# Designing a Minibinder for an Alpha/Beta Hydrolase

The target is an alpha/beta hydrolase from Bacteroidota, a member of a large enzyme family. The site poses a mixed chemical problem. Much of it is greasy, with M78, I79, M157, I159 and I183 near one another and F172 and M169 on a neighbouring helix. Polar groups such as N176, N180 and H161 are scattered among them, and Y155 offers both a ring and a hydroxyl. A binder must cover the greasy parts without wasting the polar ones.

Target sequence: MKKTCLFLTFCLLTMLAFSQGKVEKGSIVIGKIDSVQSTILGENRKIWVHVPDGGGSQKYPVVYVLDGDGHFSSVVGMIQQLSTINGNTMCPKMIVVGIPNTDRTRDLTPTHIDADLPMMDSAFAKTSGGGENFIAFLEKELMPFIESKYPTAPYKMLIGHSFGGLAVMQTFTHHNHLFNSYI

The binder is a 68-residue minibinder. It meets the site with its first strand, three helices and the segments between them.

Starting binder sequence: MVLLIPKDKESREQIVKEFGFPKESLINLTKGLKKVFFGDDESVKVEVIEYTDDNIEKVAEKVLKKYL

A model of the two together, with the target as the first chain:
């Protein structure tokens, strides 16, 4: 029997043995999905909420993350790394509220976008400029829901990028008392 | 990336200290968010701007002109 055939057979058997190792099925859970019925927006809004592991009496600052369906997991993981993992105390533990989109252009733009631009989808531009209603939803519906259900401290932050940055700046400029810090 | 934090507000400063969220922690958080949103792009810098009730519009104009 050739040494090459024996070696290949051994490598194949060792790979099969490693692949037959049991991987326990389960879920890694970092948060919950809640629903908020919004009269202001005329829709049911799903939101993603992470609460840090801690004592039942501990209250936490709250971080509201725009584009939450894209950013929730990464933001939660980063905060856990800075606040808890390896004994880090670079920032406090926080409640993270991710706000997934339903109509991103409506919610995250302060003014209507002209659909005549060559690179702009006309359906995309038609719903633009709903930012004031979205901020009213944050203030009058989402924040009371979160504060009644979760152990919140009275420090709130708003985080957004791109169109989310427009929504952050609209909130900072015209509704500054809603949040303590803006990113 | 811009961090906007309140300045010269005794009650705001006390809330930050009382709940363990000093300026350094906000800067650390913002640097982490920079990495989340922009990765290792060294051309993206973190700028910290302290605001007061009296200069919100001026700060907003600066940020919008520079970043948007």
């Amino acid at each position: 029997m050739k040494k090459t055939c024996l070696f290949l057979t051994f490598c194949l058997l060792t790979m099969l043995a490693f692949s037959q190792g049991k991987v326990e099925k389960g879920s890694i859970v970092i948060g919950k999905i809640d629903s908020v019925q919004s009269t202001i927006l005329g829709e049911n809004r799903k939101i993603w909420v992470h609460v840090p592991d801690g004592g039942g009496s501990q209250k936490y600052p709250v971080v509201y993350v725009l584009d939450g369906d894209g950013h929730f997991s990464s933001v939660v993981g980063m905060i856990q790394q800075l606040s808890t993992i390896n004994g880090n105390t670079m920032c406090p533990k926080m409640i993270v509220v991710g706000i997934p989109n339903t109509d991103r252009t409506r919610d995250l733009t302060p003014t209507h976008i002209d659909a005549d631009l060559p690179m702009m989808d006309s359906a995309f531009a038609k719903t633009s400029g709903g930012g004031e209603n979205f901020i009213a939803f944050l203030e009058k519906e989402l924040m009371p829901f979160i504060e009644s259900k979760y152990p919140t401290a009275p420090y709130k932050m708003l985080i957004g990028h791109s169109f989310g940055g427009l929504a952050v700046m609209q909130t900072f400029t015209h509704h500054n008392h809603l949040f303590n810090s803006y990113i | 990336m811009v961090l906007l934090i309140p300045k010269d507000k005794e009650s705001r400063e006390q809330i930050v200290k009382e709940f363990g969220f000093p300026k350094e922690s906000l800067i650390n958080l913002t640097k982490g968010l920079k990495k989340v949103f922009f990765g290792d792009d060294e051309s993206v810098k973190v700028e910290v701007i302290e605001y007061t009730d009296d200069n919100i519009e001026k700060v907003a104009e600066k940020v919008l002109k520079k970043y948007l």

All structures and outcomes here are computed, not measured, so real binding could turn out differently. The starting design is the first current lead.

## 1. Position 51

Say whether Y to F at position 51 is predicted to hurt or help the binder's binding to the target.

Result: Neither; predicted binding is about the same, and the current lead stays. Y51, on the binder's second strand, packs against the target's F172 and N176, and its side chain hydrogen-bonds to the backbone of N180. F51 loses that bond but keeps the packing and adds Y182. The retained aromatic ring probably makes up for the lost hydroxyl.

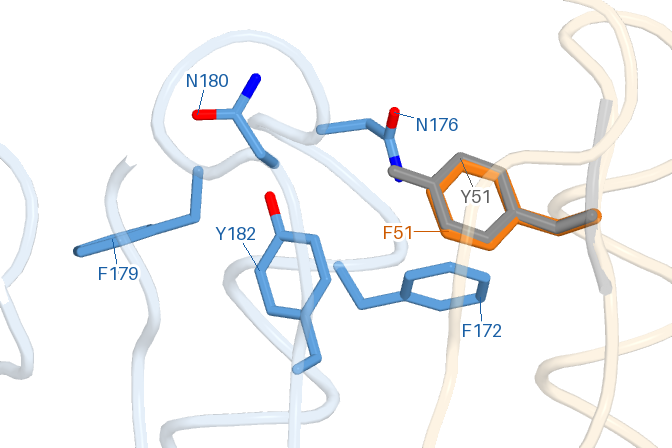
Close-up of Y to F at position 51 near the target's F172, N176 and Y182, with the old side chain gray, the new one orange and the target blue. Each close-up shows one of several predicted models, with close polar atoms joined by dashes; the description keeps to bonds found in a majority of the models.

## 2. Positions 19 and 29

Is the pair F to V at position 19 and L to F at position 29 expected to be affinity-enhancing or affinity-reducing?

Result: Expected to be enhancing, by a clear margin; the double mutant becomes the current lead. On helix 1, F19 packs against the target's A153 and P154, while V19 sits against P61 and Y155. On helix 2, L29 already touches M78, I79, M94 and M157; F29 keeps these and reaches V63, C91, I159 and I183. The larger greasy surface at 29 may help, but the two mutations came together, so neither can claim the gain.

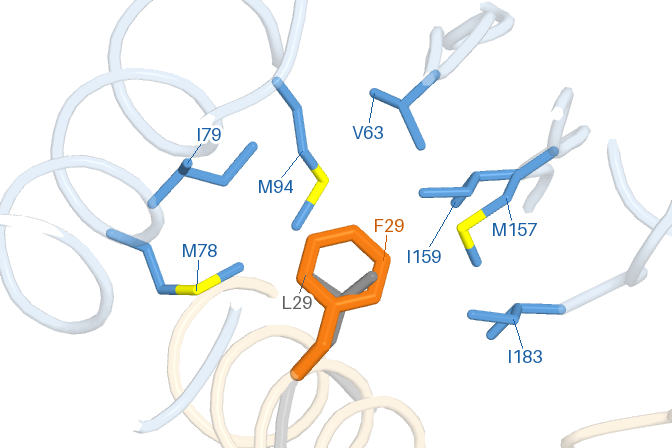
Close-up of L to F at position 29 among the target's M78, I79, M157, I159 and I183.

## 3. Position 12

True or false: with R to Y at position 12, the binder is predicted to bind the target less well than the current lead.

Result: False; it is predicted to bind clearly better, and Y12 joins the current lead. R12, on helix 1, makes only slight contact with the target's F179 and N180. Y12 packs against Y155 and N180 and hydrogen-bonds to Y155. A likely reason is that tyrosine brings both a ring and a hydroxyl to a spot where arginine did little.

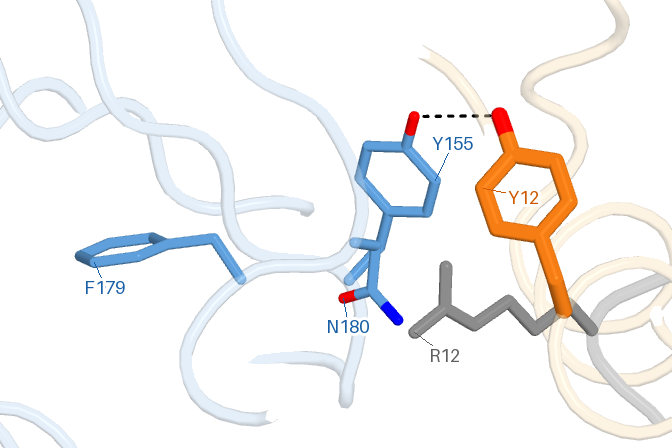
Close-up of R to Y at position 12 near the target's Y155, F179 and N180.

## 4. Position 37

Any predicted binding benefit from F to L at position 37?

Result: No predicted benefit, no harm; the current lead keeps F37. This helix 2 residue packs against the target's H71, I159 and H161, whereas L37 only grazes H71. The lost contacts would suggest a penalty, so they don't explain the even result.

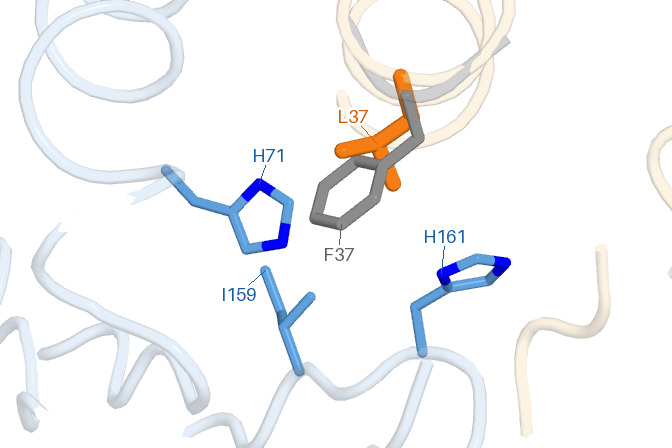
Close-up of F to L at position 37 near the target's H71, I159 and H161.

## 5. Positions 26 and 29

Say whether L to T at position 26 plus F to M at position 29 is predicted to hurt or help binding.

Result: Neither; the pair is predicted to be about even, and the lead is unchanged. L26, on helix 2, packs against the target's M157, and T26 makes only light contact there. M29 gives up I159 and I183 but still covers V63, M78, I79, M94 and M157. Methionine is also large and greasy, which may be why the site accepts it.

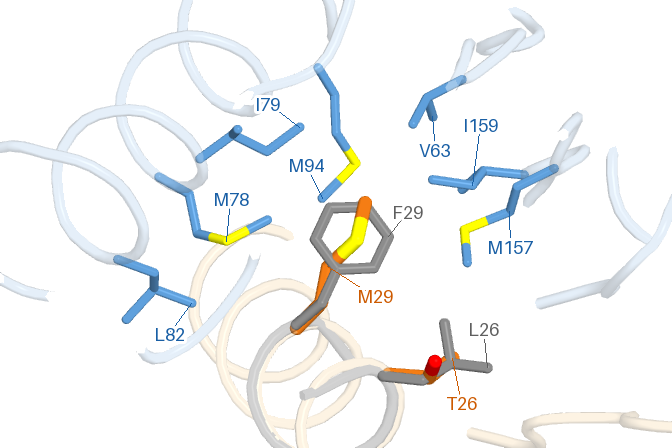
Close-up of L to T at position 26 and F to M at position 29, with the target's M78, I79, M94, M157 and I159.

## 6. Position 4

Is L to S at position 4 expected to be affinity-enhancing or affinity-reducing?

Result: Expected to be strongly reducing; L4 stays in the lead. L4, on the first strand, packs against the target's M169, F172 and Y182 and pairs backbone to backbone with Y182. S4 keeps that pairing and adds hydrogen bonds to S181 and to the backbone of Y182, but packs only against F172. The extra polar contacts probably can't repay the lost greasy surface.

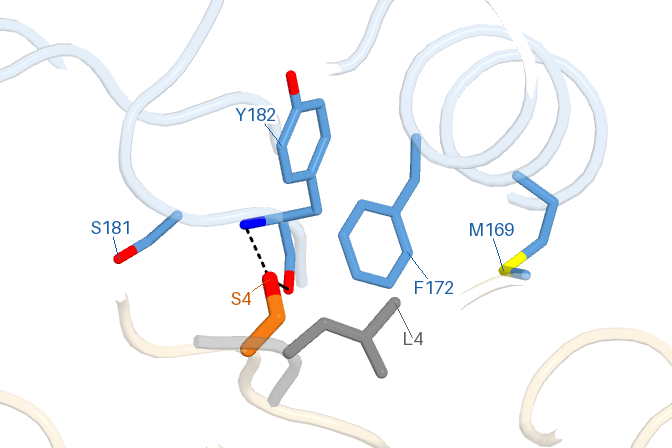
Close-up of L to S at position 4 near the target's M169, F172, S181 and Y182.

## 7. Positions 4 and 38

True or false: with L to T at position 4 and F to V at position 38, the binder is predicted to bind less well than the current lead.

Result: True; it is predicted to bind far less well, and the lead stands. T4 repeats the serine pattern: new hydrogen bonds around S181 and Y182, with packing left only on F172. On helix 2, F38 packs against the target's H161, which V38 barely reaches. The loss at position 4 is a plausible cause given the serine result, but the share due to V38 is unknown.

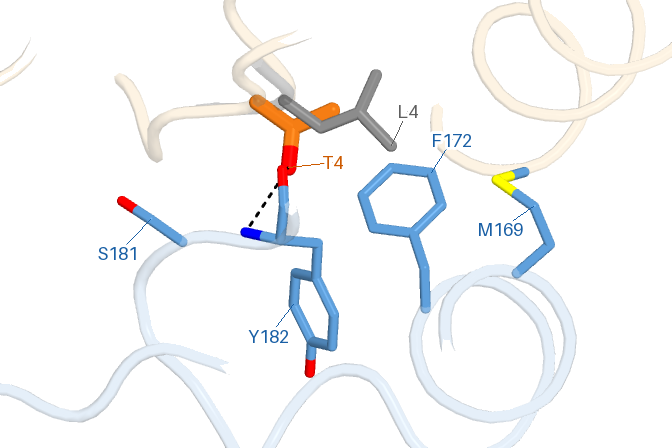
Close-up of L to T at position 4 near the target's M169, F172, S181 and Y182.

## 8. Position 60

Any predicted binding benefit from A to M at position 60?

Result: None predicted, and no harm either; A60 remains. On helix 3, A60 packs against the target's F172. M60 trades that contact for M169 and T173. One greasy contact patch replaces another, which may be why the prediction barely moves.

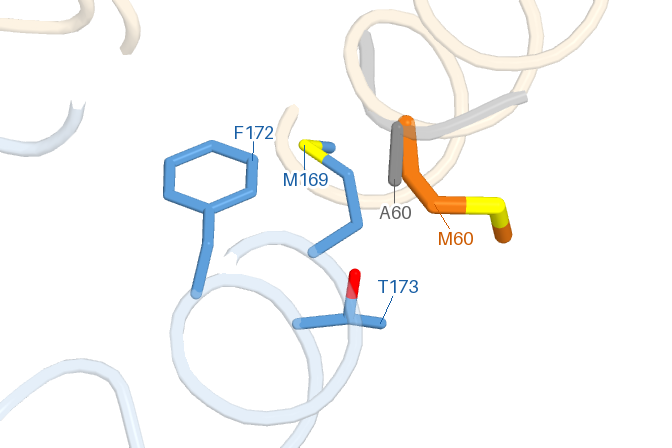
Close-up of A to M at position 60 near the target's M169, F172 and T173.

## 9. Position 29

Say whether F to N at position 29 is predicted to hurt or help binding.

Result: It hurts, with a large predicted loss; F29 stays. F29 packs against the target's V63, M78, I79, M94, M157, I159 and I183, and N29 keeps only M94. Asparagine is small and polar, a poor match for such greasy surroundings.

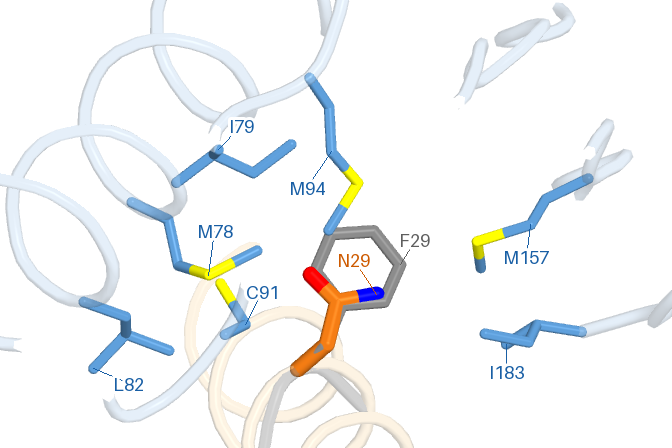
Close-up of F to N at position 29 among the target's M78, I79, M94, M157 and I183.

## 10. Positions 16 and 21

Is the pair V to Q at position 16 and F to W at position 21 expected to be affinity-enhancing or affinity-reducing?

Result: Expected to be strongly reducing; the lead is unchanged. The direct contacts don't explain it. Q16 still packs against the target's Y155 and gains a hydrogen bond to it, and W21 keeps all of F21's partners: P61, P92, M94, Y155 and M157. Nearby, Y12 loses its hydrogen bond to Y155 and V19 loses its packing there. Neither mutation can be singled out.

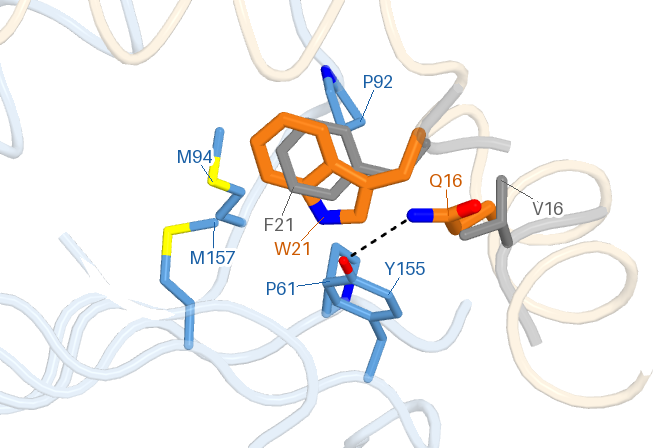
Close-up of V to Q at position 16 and F to W at position 21, with the target's P61, P92, M94, Y155 and M157.

## 11. Position 51

True or false: with Y to L at position 51, the binder is predicted to bind less well than the current lead.

Result: True; the predicted drop is large, and Y51 stays. In this lead, Y51 packs against the target's F172 and N176 and hydrogen-bonds to N176. L51 keeps only F172. Since phenylalanine held even here in the starting design, the missing aromatic ring is a likelier culprit than the missing hydroxyl.

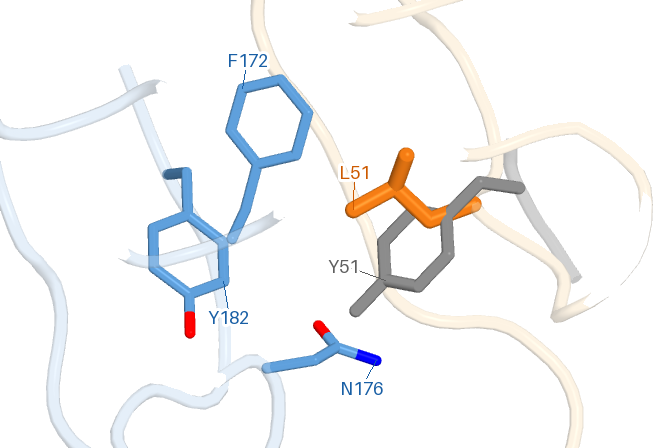
Close-up of Y to L at position 51 near the target's F172, N176 and Y182.

## 12. Positions 2 and 29

Any predicted binding benefit from V to T at position 2 with F to L at position 29?

Result: No predicted benefit, no harm; the lead carries on as before. Position 2, on the first strand, only brushes the target's Y182 and I183 with either residue. L29 gives up V63, I159 and I183 but holds M78, I79, M94 and M157. Leucine's greasy side chain may be enough here, which leaves F29's part in the earlier gain uncertain.

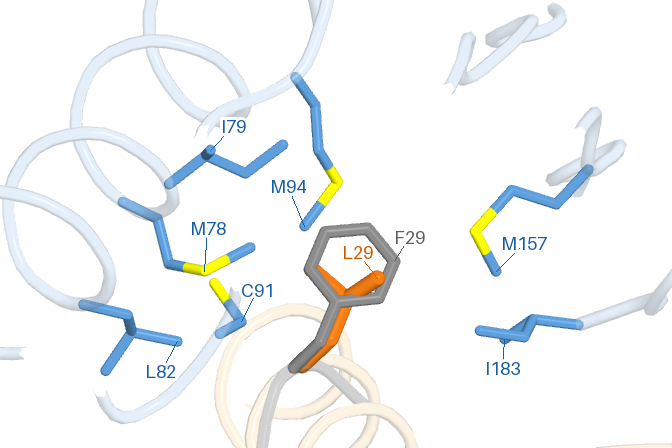
Close-up of F to L at position 29 among the target's M78, I79, M94, M157 and I183.

## 13. Positions 5 and 26

Say whether I to F at position 5 plus L to T at position 26 is predicted to hurt or help binding.

Result: It hurts, and the predicted loss is large; the lead is unchanged. I5, on the first strand, barely meets the target's S181, and F5 adds only a light touch on Y155. T26 loses the packing on M157, while Y12 loses its contacts with Y155's hydroxyl partner and N180. T26 was tolerated alongside M29, so F5 is a suspect, but no variant isolates it.

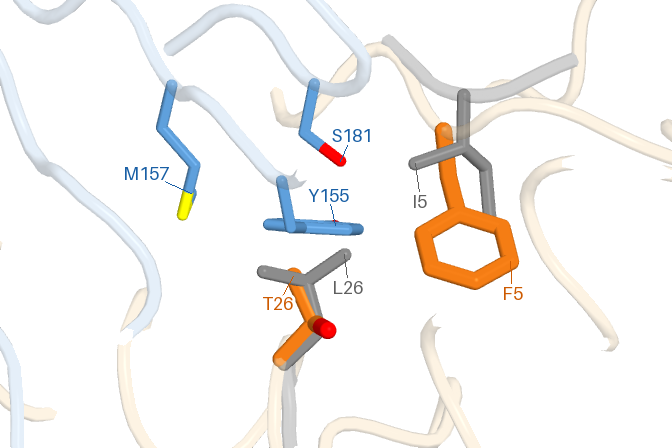
Close-up of I to F at position 5 and L to T at position 26 near the target's Y155, M157 and S181.

## 14. Position 26

Is L to Y at position 26 expected to be affinity-enhancing or affinity-reducing?

Result: Expected to be strongly reducing; L26 stays. Y26 exchanges packing on the target's M157 for a hydrogen bond to Y155. Meanwhile Y12 loses its own bond to Y155, and V19 no longer packs there. The bulkier side chain may be disturbing its neighbours for little net gain.

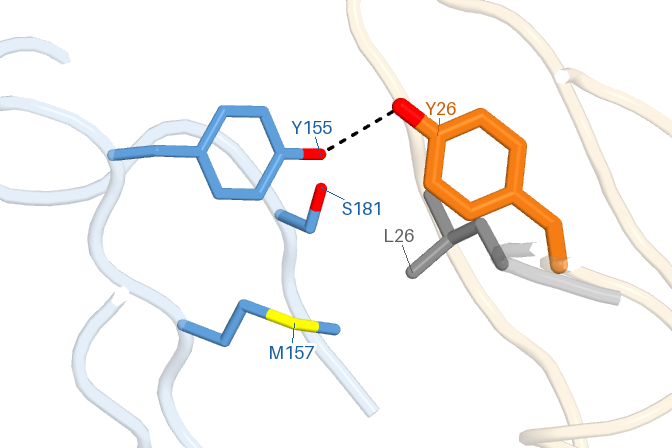
Close-up of L to Y at position 26 near the target's Y155, M157 and S181.

## 15. Position 21

True or false: with F to Y at position 21, the binder is predicted to bind less well than the current lead.

Result: True; it is predicted to bind far less well, and F21 is kept. F21, in the loop after helix 1, packs against the target's P61, P92, M94, Y155 and M157. Y21 keeps only P92. The added hydroxyl probably suits this greasy pocket poorly.

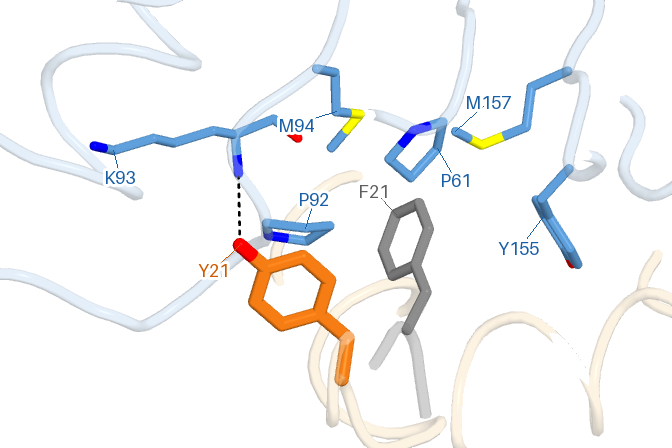
Close-up of F to Y at position 21 near the target's P61, P92, M94, Y155 and M157.

## The best design

The overall best is the lead set at position 12, which combines V19, F29 and Y12. It is predicted to bind far better than the starting design.

Final binder sequence: MVLLIPKDKESYEQIVKEVGFPKESLINFTKGLKKVFFGDDESVKVEVIEYTDDNIEKVAEKVLKKYL

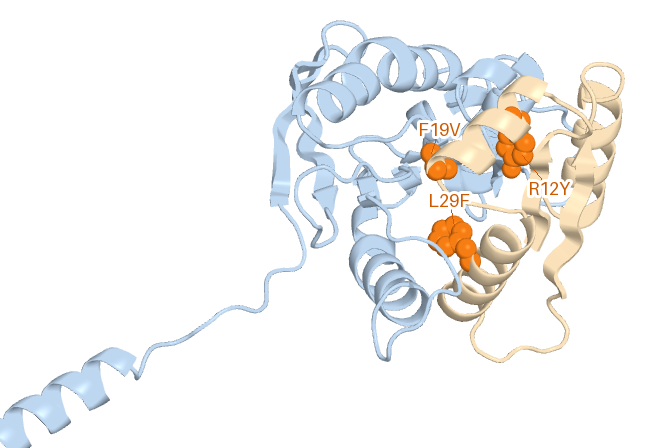
The whole final complex, with the target pale blue, the binder pale orange and the side chains that differ from the start shown as orange spheres.

## What this target wants from a binder

The predictions favor a greasy core with a few well-placed aromatics. Position 4 needs a greasy side chain such as leucine against M169, F172 and Y182; serine fell far behind, as did threonine in a pair. Position 29 wants a sizeable greasy residue facing M78, I79, M94 and M157. Phenylalanine is in the best design, leucine and methionine held even in pairs, and asparagine should be avoided.

Position 21 favors phenylalanine: tyrosine did much worse, and tryptophan did too, though alongside another mutation. Position 51 appears to need an aromatic ring near F172 and N176. Tyrosine at 12 is favored for its contacts with Y155 and N180. At 26, leucine is safe and tyrosine is best avoided, while threonine's effect is unsettled. Positions 37 and 60 tolerated the changes tried.

The broader lesson is that a new hydrogen bond is a poor trade here when it costs greasy packing.